# Side-chain edits in a minibinder against a nucleotidyltransferase domain protein

Target sequence: MKDSIAIQDALVELATHDENIAVLWLYGSRAKGTATARSDYDLAVAFRTFEKDPLERRLRPELLAQVWQDALGLAEDKLSLVDINLAPLPLAHAIIRTGRVLLANDRMRLIREEQRIGSMWEIDHLYHQRHFA

Starting binder sequence: SISYFDLLVELVKELARFAFKHGSEVGGREEMVREFRKVFEEVIKKVSGFSEEELEKAFEETVKVIFKLMQ

Structure prediction before any mutation:
């Protein structure tokens, strides 16, 4: 049996040793403290490299989740990984606002993502208020 | 109906799932491709709007991606 803290520590260990992971976030119920033992792990990743093939880029986080699930002996679909640069803006904003940074192998990348997403959210929010309120 | 890109995404997801669940039971690359064909056939039963040429190209493209990403 693997408890929630042991699984989270193992994920951080796997991510620490993956050179292509700049930042790892936890979000969703486990970051909010509302999770049960059965809850999935909602994770977001900033990858160091840009994958220029759109199919490979779209699938990178999903295949990484499979690798991690296999390595840790977790059930299928226990991990949900999203690429922070592909996440819809509302989700990306929720991740940086209410998520937890589990690992920042590249702290400047973390700052840049927070600034990018925060700025995009502010612009989108002000536009919507001004034009539809 | 789904787009061709969405078909590719769905195929890669299903082939990867098979490979992670059953890959150790398969004796080599050629056998893996034969098993991938079986998975492919089940997926395309659920889709419409593609020619047989498009479907075969989609199979070839997704098999290449799977082997590249799993190496």
């Amino acid at each position: 049996m693997k408890d929630s803290i042991a699984i989270q520590d193992a994920l951080v260990e796997l991510a620490t040793h993956d050179e292509n992971i700049a930042v790892l976030w936890l979000y969703g119920s486990r970051a909010k403290g509302t999770a049960t033992a059965r809850s999935d792990y909602d994770l977001a990743v900033a990858f160091r490299t840009f994958e220029k093939d759109p199919l490979e880029r779209r699938l990178r986080p999903e295949l990484l989740a499979q690798v991690w699930q296999d390595a840790l002996g977790l059930a299928e679909d226990k991990l949900s990984l999203v690429d922070i640069n592909l996440a819809p803006l509302p989700l990306a904003h929720a991740i940086i606002r209410t998520g937890r940074v589990l690992l920042a192998n590249d702290r400047m990348r973390l700052i840049r993502e927070e600034q990018r997403i925060g700025s995009m959210w502010e612009i989108d929010h002000l536009y919507h208020q001004r034009h539809f309120a | 109906s789904i787009s061709y890109f969405d078909l590719l995404v769905e195929l890669v997801k299903e082939l990867a799932r098979f490979a992670f669940k059953h890959g150790s039971e398969v004796g080599g690359r050629e056998e893996m491709v034969r098993e991938f064909r079986k998975v492919f056939e089940e997926v395309i039963k659920k889709v419409s709007g593609f020619s047989e040429e498009e479907l075969e190209k989609a199979f070839e493209e997704t098999v290449k991606v799977i082997f590249k990403l799993m190496q």

The target is a polymerase beta nucleotidyltransferase domain-containing protein from Gammaproteobacteria, and the sequence shown may be a single domain of it. The site is mostly helical. Target residues P54, L55, L59, L63 and V67 form a nonpolar strip bordered by E56, R58, E62 and Q66, and a nearby target loop carries the acidic E76 and D77.

The binder has 71 residues. Its helix 1 runs along the strip, from F5 at one end to R17, F20 and K21 at the other, while its helix 3 brings V65, K68 and L69 up to target E56. All structures and outcomes here are computed predictions rather than measurements, and real binding may differ. Each step edits the incumbent, the best design so far, and is judged against it.

## Step 1: F5L

Binder F5, near the start of helix 1, rests against target P54, L55 and R58. With leucine in its place, the model finds the design about as likely to bind as before, and the incumbent stays.

L5 still touches target P54 and L55 but not R58, which forms a salt bridge with binder D6. Binder K13 leaves target L59, and binder K68 loses its contact and salt bridge with target E56. An aromatic ring seems dispensable at position 5 when another nonpolar group covers this end of the strip.

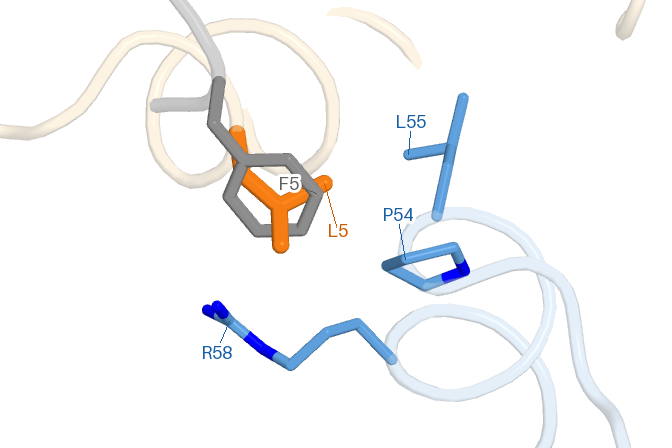
F5L beside target P54, L55 and R58, with the old side chain in gray, the new one in orange and target residues in blue. In every panel, a dashed line is a polar contact in that particular model; the discussion ignores those that don't recur across predictions.

## Step 2: K68I

In helix 3, binder K68 lies against target E56 and forms a salt bridge with it. Isoleucine makes the design far less likely to bind, by the model, so lysine is retained.

The variant has no reliable placement on the target. Putting a branched nonpolar group beside a carboxylate may contribute. The missing salt bridge alone is a poor explanation, since it also disappears in step 1 at no evident cost.

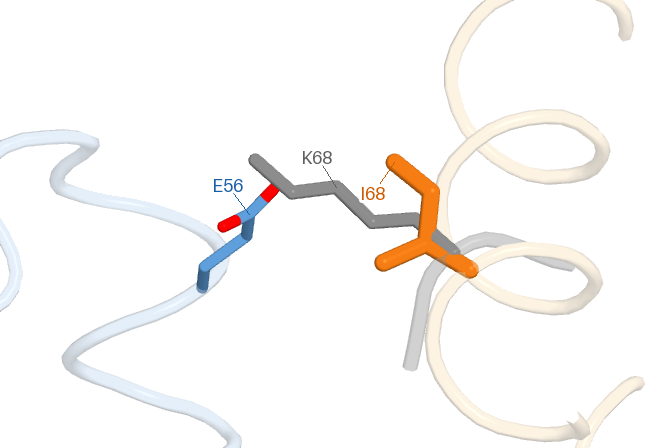
K68I near target E56, with the variant laid onto the incumbent's pose.

## Step 3: V9E

This edit puts an acid in place of binder V9, which touches target L55 and R58 from helix 1. Predicted binding becomes much less likely, and the edit is dropped.

The model cannot settle on a bound arrangement. Although glutamate could in principle pair with target R58, the cost of burying its charge against target L55 probably outweighs that attraction.

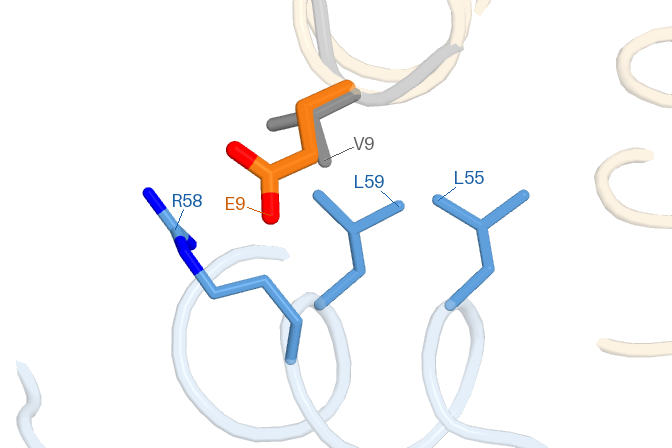
V9E superimposed on the incumbent's pose, with target L55, R58 and L59.

## Step 4: R17N

Farther along helix 1, binder R17 leans on target E76 and pairs with its charge. Changing it to asparagine leaves a design that the model rates far less likely to bind. R17 stays.

No trustworthy contacts emerge. Asparagine is short and neutral, so it presumably offers neither the reach nor the charge that the acidic loop favors.

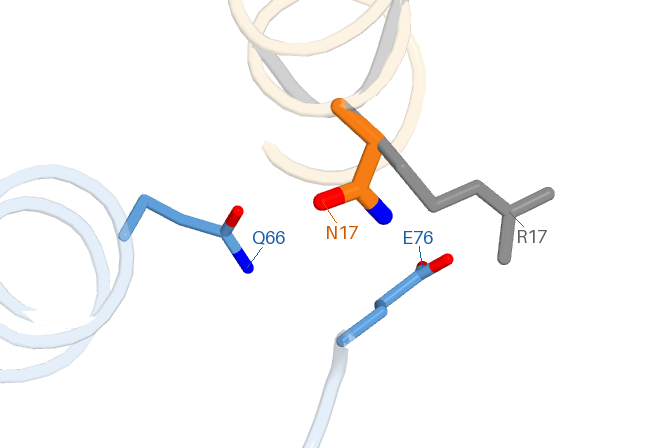
R17N overlaid on the incumbent's pose, with target Q66 and E76.

## Step 5: V9Y

Tyrosine now replaces binder V9, the small side chain against target L55 and R58. By the model, the chance of binding falls steeply, and the incumbent is unchanged.

The binder's position is uncertain, but a large ring may simply not fit here. Together with V9E, this suggests that position 9 suits a compact nonpolar residue.

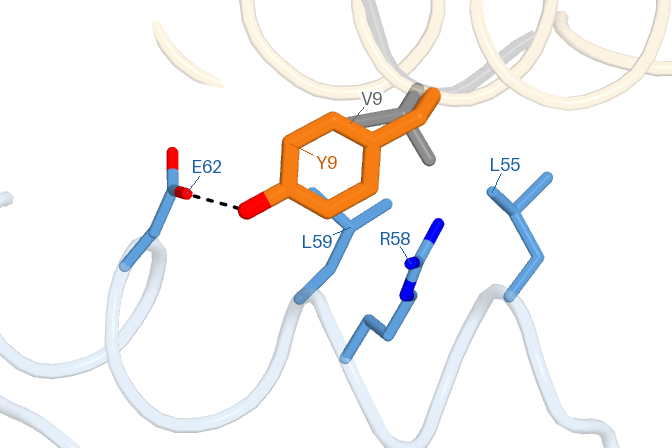
V9Y with target L55, R58, L59 and E62.

## Step 6: V65Q

Binder V65 in helix 3 touches target E56, and the edit makes it a longer, neutral glutamine. The variant is less likely to bind in the model and is set aside.

The prediction gives no dependable pose. Glutamine may give up valine's compact contact without offering a charge to attract the neighboring acid.

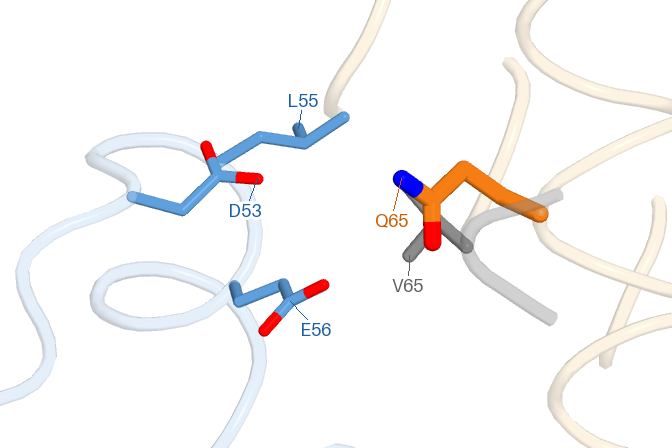
V65Q with target D53, L55 and E56.

## Step 7: F5E

Glutamate takes the place of binder F5, whose ring covers target P54, L55 and R58. The model makes binding far less likely, so phenylalanine remains.

There is no well-defined complex to inspect. Because leucine is tolerated here, the likely trouble is the exchange of a nonpolar surface for a charge next to target P54 and L55.

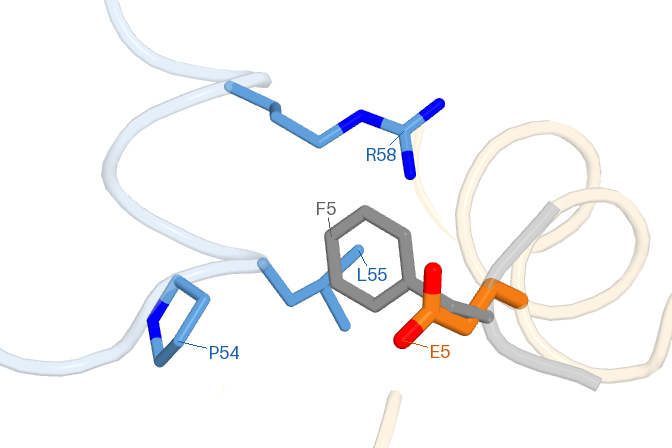
F5E with target P54, L55 and R58.

## Step 8: V65R

Binder V65, in contact with target E56, becomes arginine. This design is more likely to bind, by the model, and becomes the incumbent.

R65 forms salt bridges with target D53 and E56 and lies against target L55. Binder K13 and R17 gain backbone hydrogen bonds with target Q66, while binder K68 and L69 let go of target E56. Arginine plausibly suits this spot because its hydrocarbon stem can meet the leucine while its charged tip reaches the acids. The contrast with glutamine points to charge as an important part of the gain.

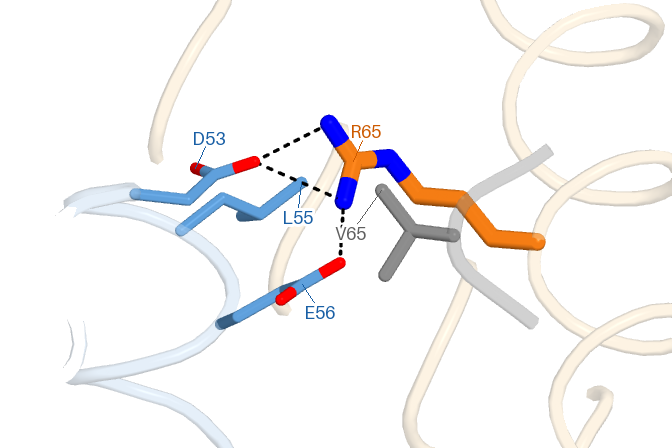
V65R with target D53, L55 and E56.

## Step 9: L8W/R17K

Two helix 1 residues change together. Binder L8, which touches target L55, becomes tryptophan. Binder R17, which has salt bridges with target E76 and D77 and a backbone hydrogen bond with Q66, becomes lysine. The pair makes predicted binding far less likely, and neither edit is kept.

The model offers no firm placement. Tryptophan may crowd target L55, and lysine keeps the charge but may span the loop acids less well than arginine's broad tip. This step cannot separate the two effects.

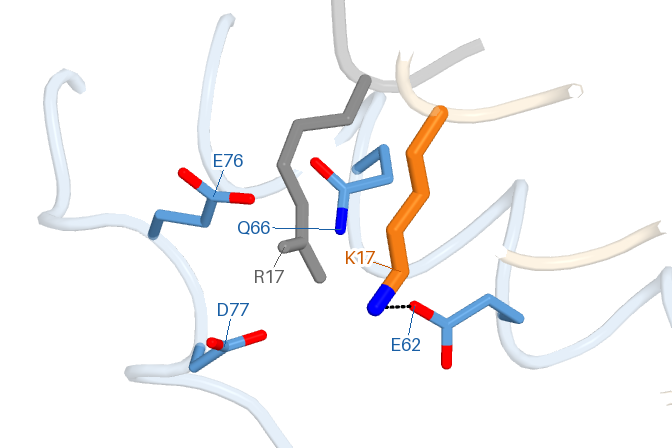
R17K with target E62, Q66, E76 and D77.

## Step 10: F5M/R65K

Methionine replaces binder F5, against target P54, L55 and R58, and lysine replaces binder R65, which bridges target D53 and E56 and touches L55. The model judges this variant less likely to bind, so the incumbent holds.

M5 reaches only target L55. K65 keeps the salt bridge with target E56, loses the one with D53, and rests on L59 instead of L55. Elsewhere, binder D6 pairs with target R58, binder F20 meets target D70, and binder K13 leaves target L59. Thinner coverage at position 5, reduced charge pairing at 65, or both could account for the decline.

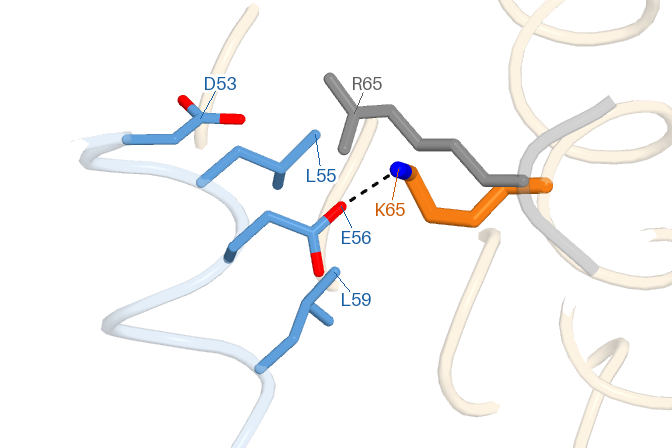
R65K with target D53, L55, E56 and L59.

## Step 11: L8F

Binder L8, a neighbor of target L55, changes to phenylalanine. Binding is much less likely according to the model, and leucine stays.

The variant cannot be placed with confidence. Since both residues are nonpolar, shape is the probable issue: a rigid ring may not fit where leucine does. That makes L8W a plausible contributor in step 9, without clearing R17K.

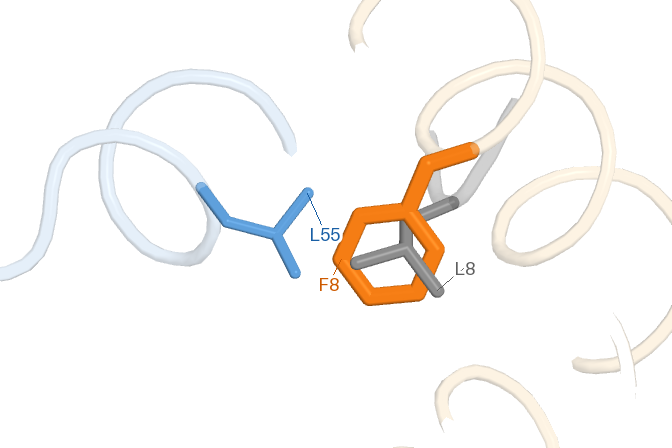
L8F with target L55.

## Step 12: V12S/M70L

Binder V12, which touches target L59 from helix 1, becomes serine. Binder M70, in helix 3 and without any consistent target contact, becomes leucine. The model rates the result more likely to bind, and both edits join V65R in the incumbent.

S12 still touches target L59. Binder F20 gains contact with target D70, and binder R65 gains target L59 but loses its salt bridge with target D53. Binder V9 leaves target L55, and binder K13 leaves target L59. These contacts do not readily explain the gain. A smaller residue at 12 might let the helix settle differently, or L70 might improve the binder's own packing, but neither edit is tested alone.

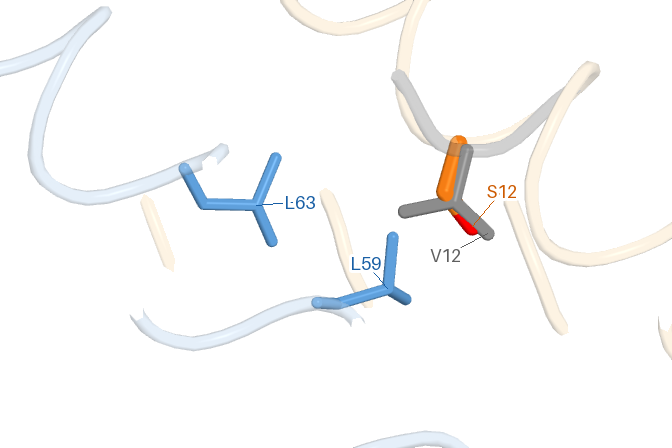
V12S with target L59 and L63.

## Step 13: K21H/L69D

Histidine replaces binder K21, a salt-bridge partner of target E76, and aspartate replaces binder L69, which rests on target L63. The modelled likelihood of binding drops sharply, and both edits are discarded.

No convincing pose results. Histidine is mostly neutral and probably pairs less well with the loop, while aspartate brings a charge to the nonpolar strip. Either could be responsible.

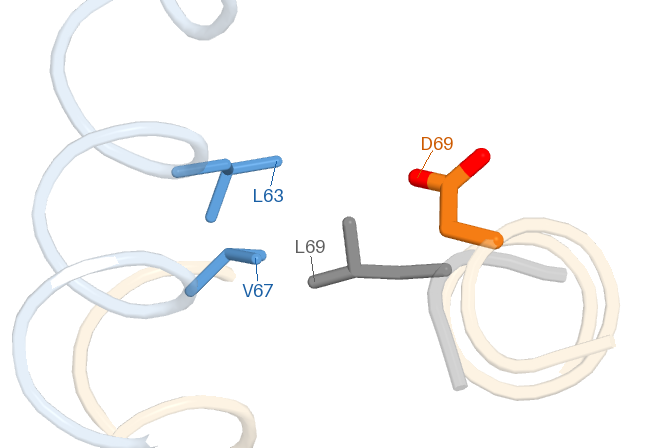
L69D with target L63 and V67, the variant laid onto the incumbent's pose.

## Step 14: F5W/S12R

Both edits enlarge helix 1 side chains: binder F5, on target P54, L55 and R58, becomes tryptophan, and binder S12, on target L59, becomes arginine. By the model, this design is far less likely to bind than the incumbent, which stands.

The bound geometry is unresolved. Arginine may be too long and too charged for the space over target L59, and tryptophan may overfill the end of the strip, though their separate effects are unknown.

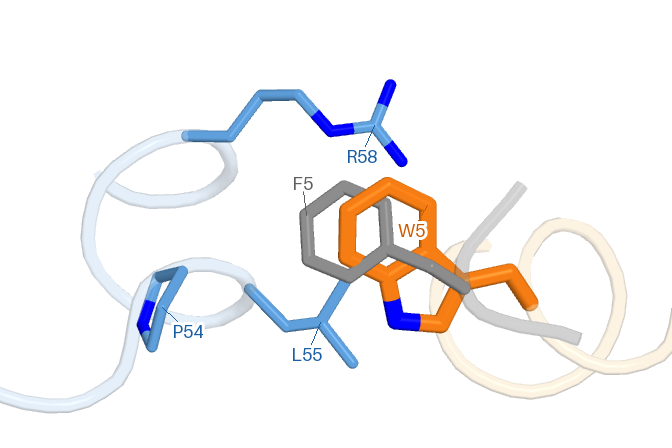
F5W with target P54, L55 and R58.

## Step 15: A16M

Binder A16 in helix 1 only grazes target L63 and Q66. Extending it to methionine makes the design more likely to bind in the model, and the edit is carried forward.

M16 lies against target L63, as binder F20 now does too, and binder V9 regains target L55. Binder K13 loses a salt bridge with target E62, and the backbone hydrogen bonds from binder K13 and R17 to target Q66 disappear. The flexible nonpolar chain probably fills space that alanine leaves open, which appears to outweigh the polar contacts given up.

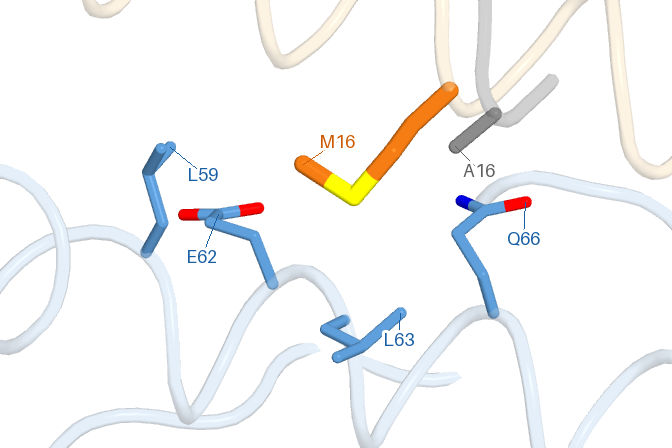
A16M with target L59, E62, L63 and Q66.

## Step 16: S12A/L69D

Binder S12, against target L59, becomes alanine, and binder L69, now only brushing target L63, becomes aspartate. The model finds binding far less likely, and the incumbent keeps both of its residues.

A12 preserves the contact with target L59, but D69 sits close to the like charge of target E56. Salt bridges form from binder R17 to target E62 and from binder R65 to target D53, and binder K13 is no longer close to target R58, yet these do not compensate. Repulsion at position 69 is the likelier cause, consistent with step 13, although L69D is never tested alone.

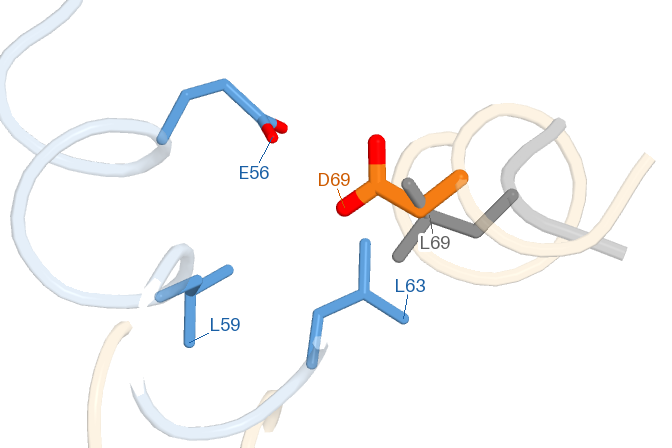
L69D with target E56, L59 and L63.

## The final design: V12S/A16M/V65R/M70L

The best design overall is the incumbent from step 15. By the model, it is far more likely to bind than the starting design, and its interface is predicted with confidence.

Final binder sequence: SISYFDLLVELSKELMRFAFKHGSEVGGREEMVREFRKVFEEVIKKVSGFSEEELEKAFEETVKRIFKLLQ

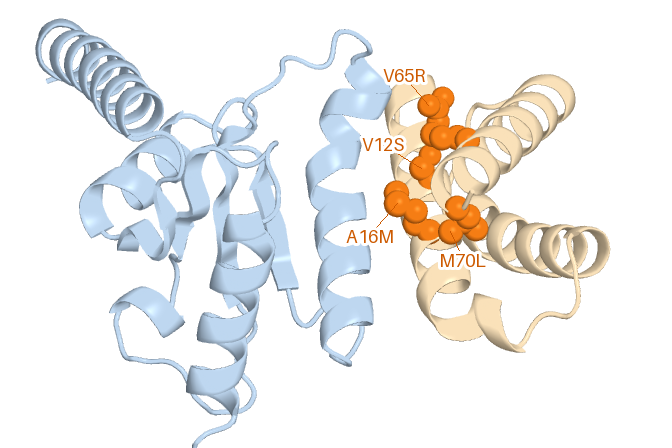
The whole final complex, with the target in pale blue, the binder in pale orange and the side chains changed by V12S/A16M/V65R/M70L as orange spheres.

## What this target wants from a binder

The predictions favor a helix whose side chains match the target's nonpolar strip in size. Binder position 5 takes phenylalanine or leucine over target P54 and L55, with binder L8 and V9 closing around target L55. A small residue at binder position 12 appears to suit target L59, though serine is favored only in company with M70L. Binder M16 covers target L63, and binder F20, never varied, extends the contact to target Q66, V67 and D70.

At the acidic edges, the predictions favor long, positive side chains: binder R17 toward target E76 and D77, and binder R65 toward target E56. Binder K21 also pairs with target E76, and lysine fares far better than isoleucine at binder position 68, at least in the starting design.

The predictions disfavor acids at binder positions 5 and 9, and probably at 69, as well as aromatic rings at 8 and 9 and neutral amides at 17 and 65. Added bulk helps where there seems to be room to fill or an acid to reach, as at 16 and 65, and is best avoided where a compact side chain already meets the strip.